A surface that mixes greasy side chains, exposed strand edges and charges of both signs poses an awkward chemical problem: a partner must cover the grease and pair with the backbone without stranding a charge. The arginine repressor from Piscirickettsia offers such a surface, approached here with a 71-residue minibinder. All structures and effects on binding below come from computed models of the complex, not from measurement.

The target sequence is: MKNRNKILEAVQQLLSDESMSSQEDICRSLAAQNFTVSQSKISRLLRQCGAVKVQKDGRLVYGLSKELSPPASDSALAHLVLSIEHNEVMVVLHTSPGAAQLVARLLDFHPKHSDILGTLAGDDAIFVSPRSIKNIEKLYLEIRQLLGFTD

The binder starts as: MRSRRTRRFRRAVSRAAREVARSPDDPRAAARFIRALRRLAGSRFIRQVSVRLYDEDGRLVFVANLRLGER

The binder has two helices and two strands. Its first strand makes backbone hydrogen bonds with target L117, T119 and A121, and its second with target K53 and Q55. Each mutant carries one mutation and is compared with the best design so far.

What happens with R to F at position 44, in the binder's second helix?

Predicted affinity is higher, and the mutation is kept. Neither side chain has a steady contact with the target, although binder E56 now rests against target R131. The contacts offer no direct explanation for the gain.

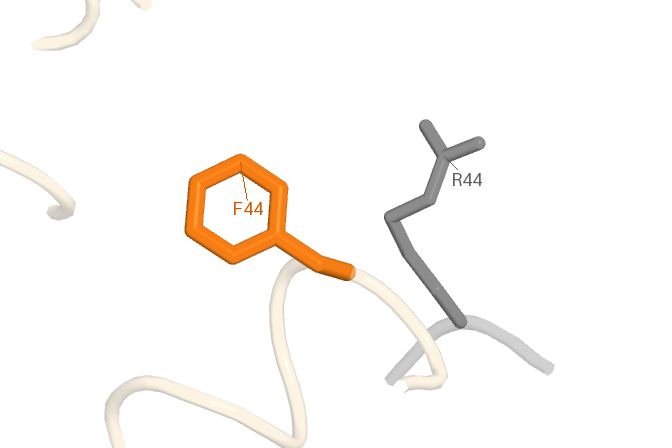
R to F at position 44, with no target residue near enough to draw; close-ups show the old side chain in gray, the new in orange and target residues in blue. Only one of the repeated predictions is pictured each time, with dashes for its possible hydrogen bonds; a bond that most other predictions lack is treated as absent in the text.

How does L to M at position 37, in the same helix, fare?

It lowers predicted affinity, so L37 stays. Leucine only grazes target L120, whereas methionine packs against it, and binder Y54 gains contact with target H110. Added contact is not enough here; perhaps branched leucine fits this space better than a longer, floppier chain.

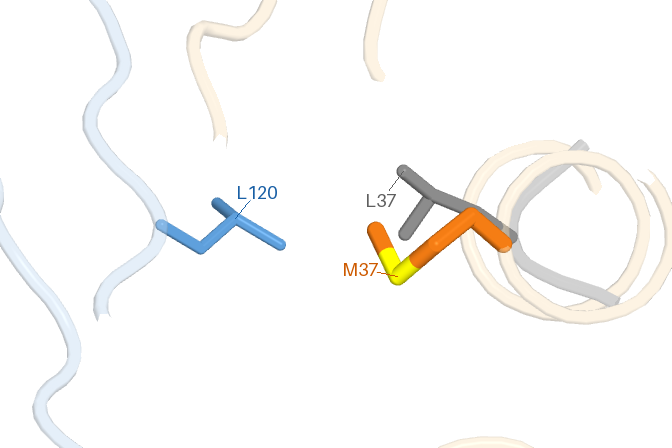
L to M at position 37, beside target L120.

What about A to M at position 17, in the first helix?

This mutant has higher predicted affinity and becomes the best design so far. Alanine hardly reaches target L117, but methionine lies against target L117, L120 and S129. Binder V51 also meets target L120, and binder Y54 and G58 engage target H110, though binder F62 leaves target K53. The flexible, nonpolar chain probably fills space over the two leucines that alanine left empty.

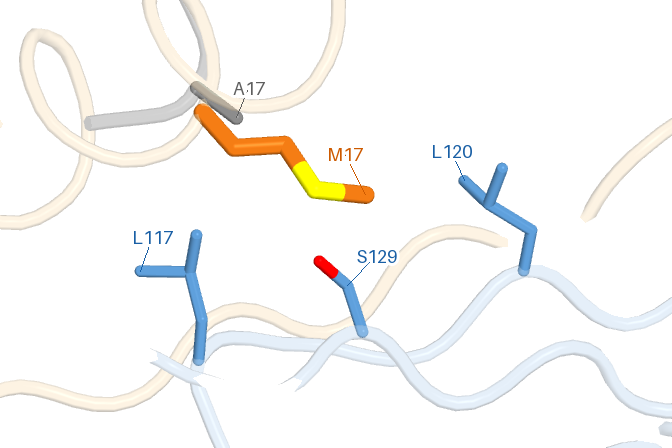
A to M at position 17, with target L117, L120 and S129.

What follows from F to K at position 62, on the second strand?

Predicted affinity is much lower, and F62 is retained. The phenylalanine covers target L60, while the lysine mutant has no reliably modelled placement. Trading a nonpolar contact for a positive charge near target K53 is a plausible cause.

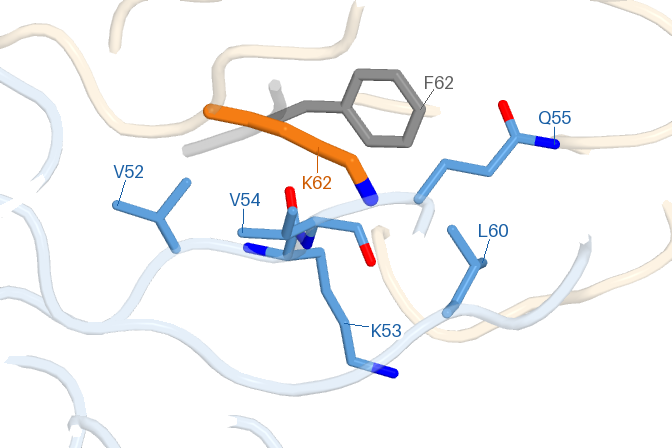
F to K at position 62, overlaid on the earlier design's pose, with target V52, K53, V54, Q55 and L60.

How does the loop between the strands respond to G to R at position 58?

The mutant is set aside with lower predicted affinity. Glycine makes a backbone hydrogen bond to target H110. Arginine instead bonds to the backbone of target K112, H113 and S114 and leans on the first two. Meanwhile binder R52 loses contacts with target L68 and R105, and binder Y54 with target G118, suggesting that the new bonds come at the first strand's expense.

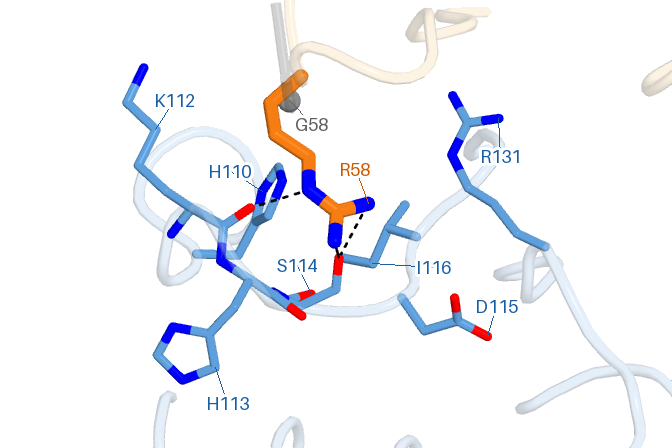
G to R at position 58, with target H110, K112, H113 and S114 among its neighbors.

And P to V at position 24, in the loop between the helices?

Predicted affinity is lower, so proline remains. Both residues touch target K53, and valine adds a backbone hydrogen bond to it. Binder F9 gains target F127, but binder M17 exchanges target L117 for T119, and binder R52 and G58 each lose a hydrogen bond. Proline's rigidity may help hold the helices in place.

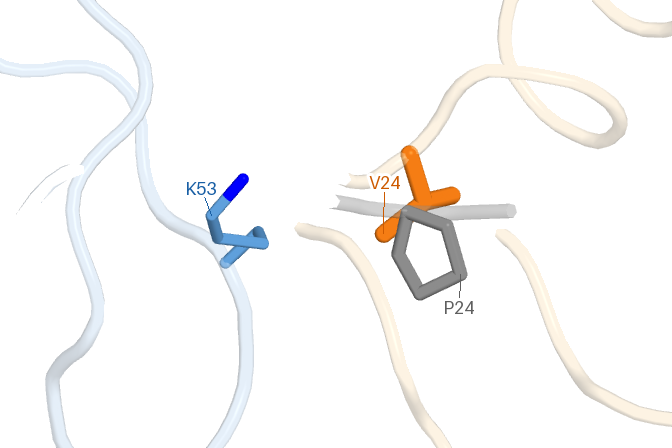
P to V at position 24, next to target K53.

What does R to N at position 52 do on the first strand?

It gives higher predicted affinity and is carried forward. Arginine forms a salt bridge with target D108 and a hydrogen bond to the backbone of target L68, but also presses against the like-charged target R105. Neutral asparagine hydrogen-bonds to D108 and preserves the backbone pairing with target T119, so relief from repulsion is a likely benefit. The binder also shifts, which may contribute: its R11 and V13 reach target V89 and M90, while its Y54 gives up some packing.

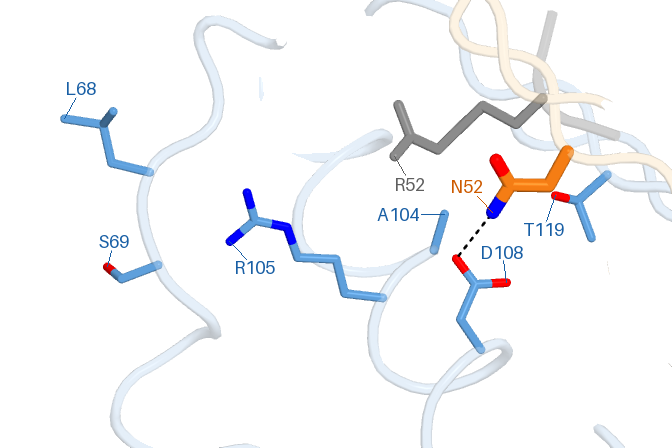
R to N at position 52, with target L68, R105, D108 and T119.

What comes of S to E at position 50, on the same strand?

A large drop in predicted affinity leaves S50 in place. Serine hydrogen-bonds to the side chain of target Q101. Glutamate loses that bond and forms a salt bridge with target R105, keeping the backbone pairing with target A121. The binder moves, and its D25 abandons target K53 and Y62 to sit near the like-charged target E24. One new salt bridge seems to cost a better arrangement elsewhere.

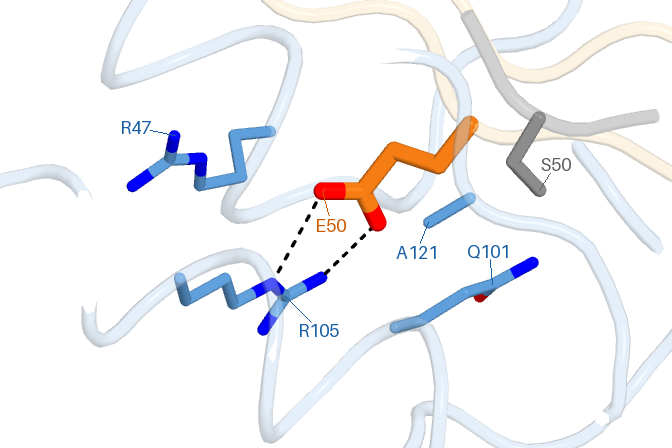
S to E at position 50, with target R47, Q101, R105 and A121.

What is the effect of Q to R at position 48, where that strand begins?

Predicted affinity is far lower, and the mutation is dropped. Both side chains merely brush target A121 and G122, and arginine also skims target D123. Binder I34 and F62 lose their packing on target L60 and K53, respectively, but the local contacts do not account for so large a loss.

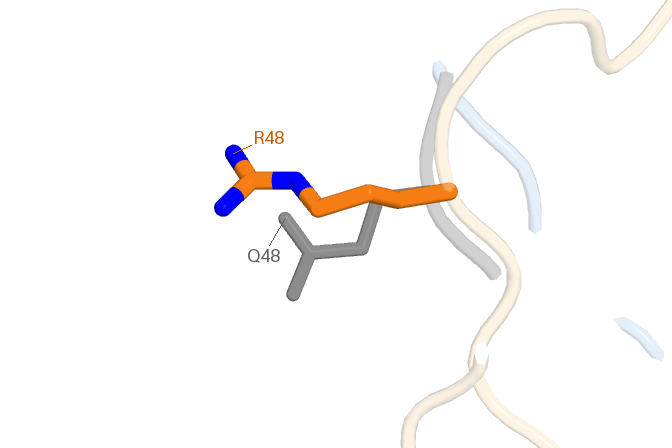
Q to R at position 48, with no target residue close enough to show.

How does F to L at position 33, in the second helix, compare?

Its predicted affinity is lower, so F33 is kept. The ring reaches target L120, whereas leucine makes no lasting contact with the target. Binder R11, M17 and F62 each shed a contact too. The smaller side chain probably leaves a gap between helix and target.

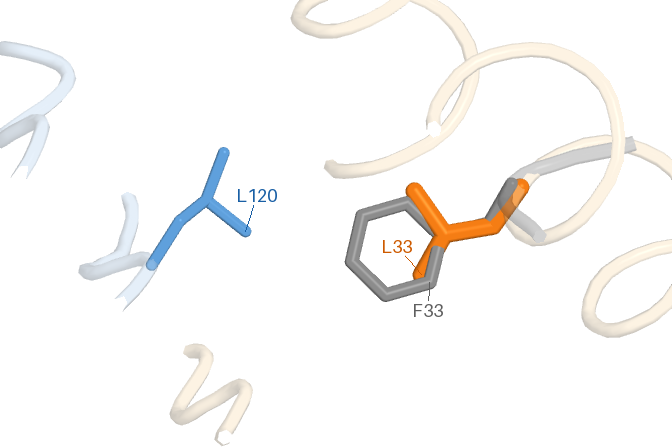
F to L at position 33, near target L120.

What happens one turn along, with L to Y at position 37?

The mutant is discarded, with much lower predicted affinity. In the best design so far, leucine sits against target L120; with tyrosine, the models settle on no trustworthy complex. Since methionine also lost ground, this spot appears to suit leucine's compact shape over longer or bulkier side chains.

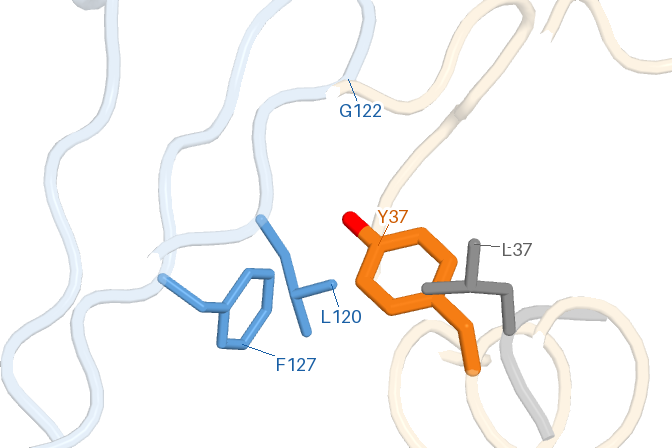
L to Y at position 37, with target L120, G122 and F127.

Where does R to W at position 10, in the first helix, lead?

To lower predicted affinity, and the mutation is not kept. Arginine touches target M90, and tryptophan extends this to target V89 and F127. The second strand gains contacts, but binder I34, L40 and E56 lose theirs with target L60, F127 and R131, respectively. The broad, rigid ring may reach this nonpolar patch only by displacing other parts of the binder.

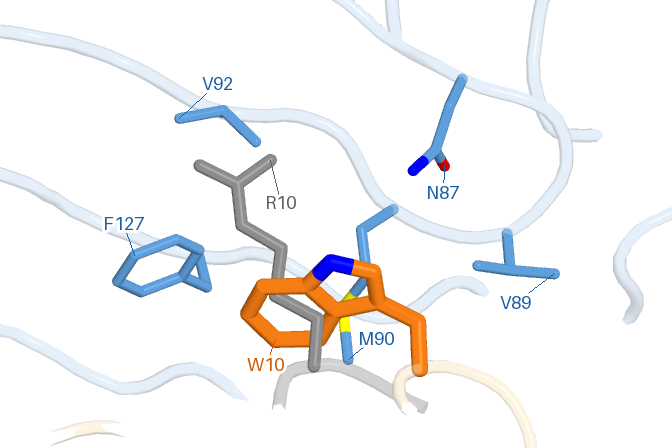
R to W at position 10, with target V89, M90 and F127.

What about A to F at position 21, farther along that helix?

Predicted affinity ends up far lower, so alanine stays. A21 makes only glancing contact with target L117, and the phenylalanine mutant cannot be placed with confidence. There may be too little room for a ring here.

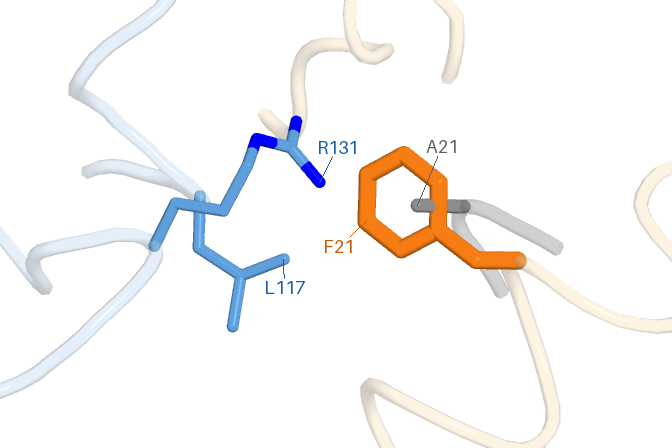
A to F at position 21, with target L117 and R131.

How does R to I at position 59, between the strands, turn out?

It makes predicted affinity much lower and is rejected. Arginine has no persistent target contact, yet the isoleucine mutant yields no dependable binding arrangement. Contacts cannot explain this; a side chain branched close to the backbone might disfavor the binder's own turn.

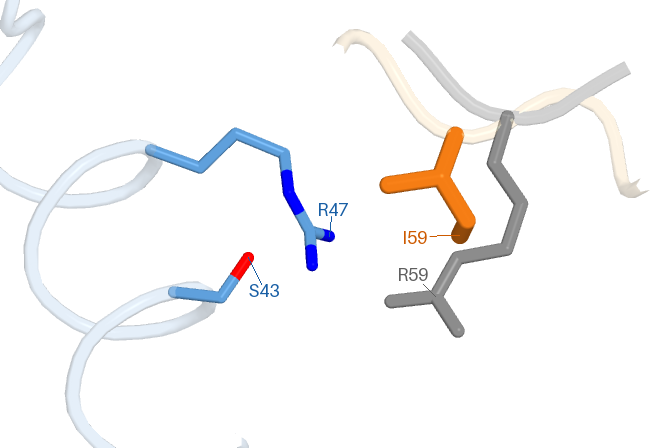
R to I at position 59, superimposed on the earlier design's pose, with target S43 and R47.

What results from A to V at position 64, on the second strand?

Predicted affinity falls sharply, and A64 remains. Alanine nestles against target K53, while with valine the binder's position becomes uncertain. Although valine generally suits strands, its two extra methyl groups may crowd this close approach.

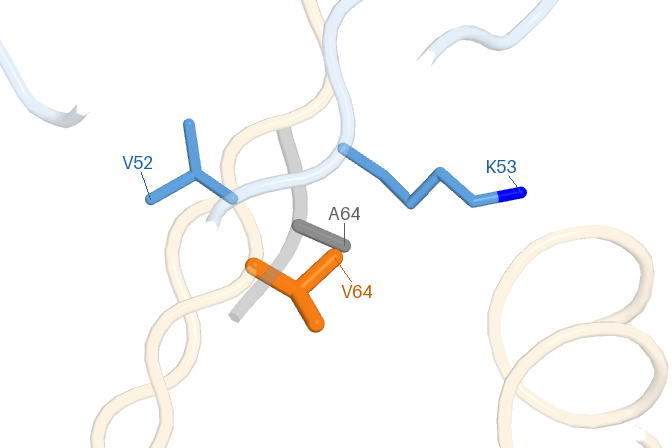
A to V at position 64, beside target V52 and K53.

And Y to V at position 54, on the first strand?

Here predicted affinity is far lower, so tyrosine is retained. Y54 hydrogen-bonds to target D108 and packs against target I116, while its backbone bonds to target L117 and R131. The valine mutant has no convincing modelled complex. Lacking both the ring's reach and its hydroxyl, valine probably cannot anchor this end of the strand.

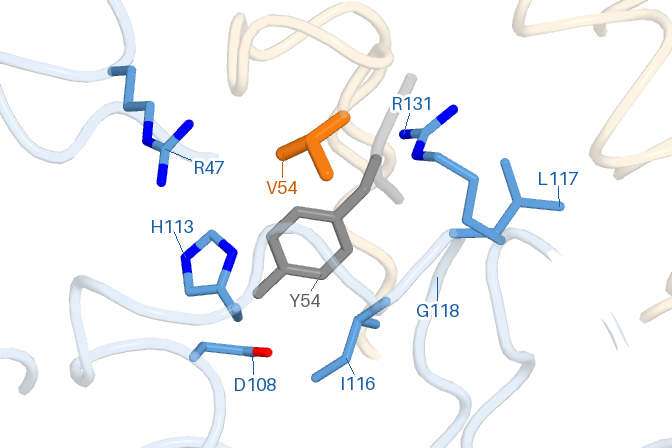
Y to V at position 54, with target D108, I116, L117 and R131.

What does R to M at position 10 bring?

Higher predicted affinity, and the mutation is adopted. Where arginine touches only target M90, methionine covers target V89, M90 and F127. Binder M1 also engages target E85, H86 and N87, though binder F62 loses target K53. Tryptophan reached the same three nonpolar residues and fared worse, so methionine's slimness and flexibility probably make the difference.

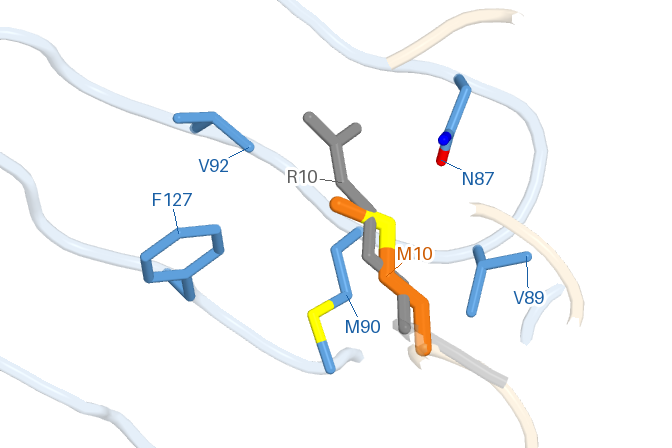
R to M at position 10, with target V89, M90 and F127.

The best design overall combines R to F at position 44, A to M at position 17, R to N at position 52 and R to M at position 10. Its predicted affinity is far higher than the starting design's, and its interface is modelled with confidence. In this complex, binder F44 does rest on target F127.

Its sequence is: MRSRRTRRFMRAVSRAMREVARSPDDPRAAARFIRALRRLAGSFFIRQVSVNLYDEDGRLVFVANLRLGER

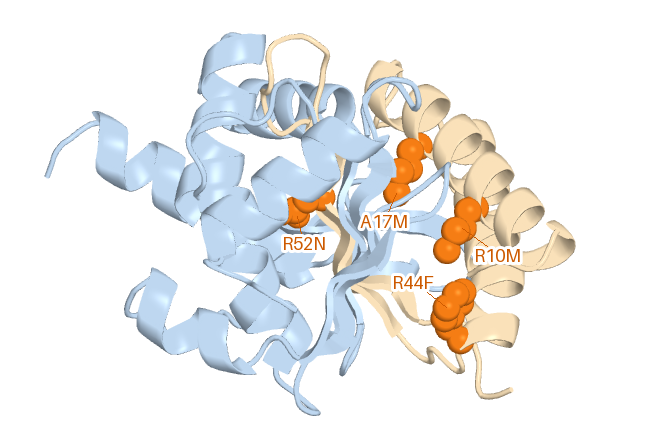
The whole final complex, with the target in pale blue, the binder in pale orange and side chains that differ from the start as orange spheres.

What, then, does this target want from a binder?

The predictions favor two strands paired with the target's backbone, backed by helices that cover its nonpolar patches. Flexible methionines suit binder position 10, over target V89, M90 and F127, and position 17, over target L117 and L120. The second helix does best with F33, L37 and F44. On the first strand, small polar S50 serves target Q101, while neutral N52 and aromatic Y54 hydrogen-bond to target D108. On the second, F62 covers target L60 and small A64 fits against target K53, which also pairs with binder D25.

The models disfavor extra bulk at binder positions 21, 37 and 64, tryptophan at 10, smaller side chains at 33 and 54, and a positive charge at 52, beside target R105. They also favor leaving P24, G58 and R59 in the binder's loops and avoiding the charges tried at 48, 50, 58 and 62. A new contact tends to help predicted affinity only when the rest of the interface can accommodate it.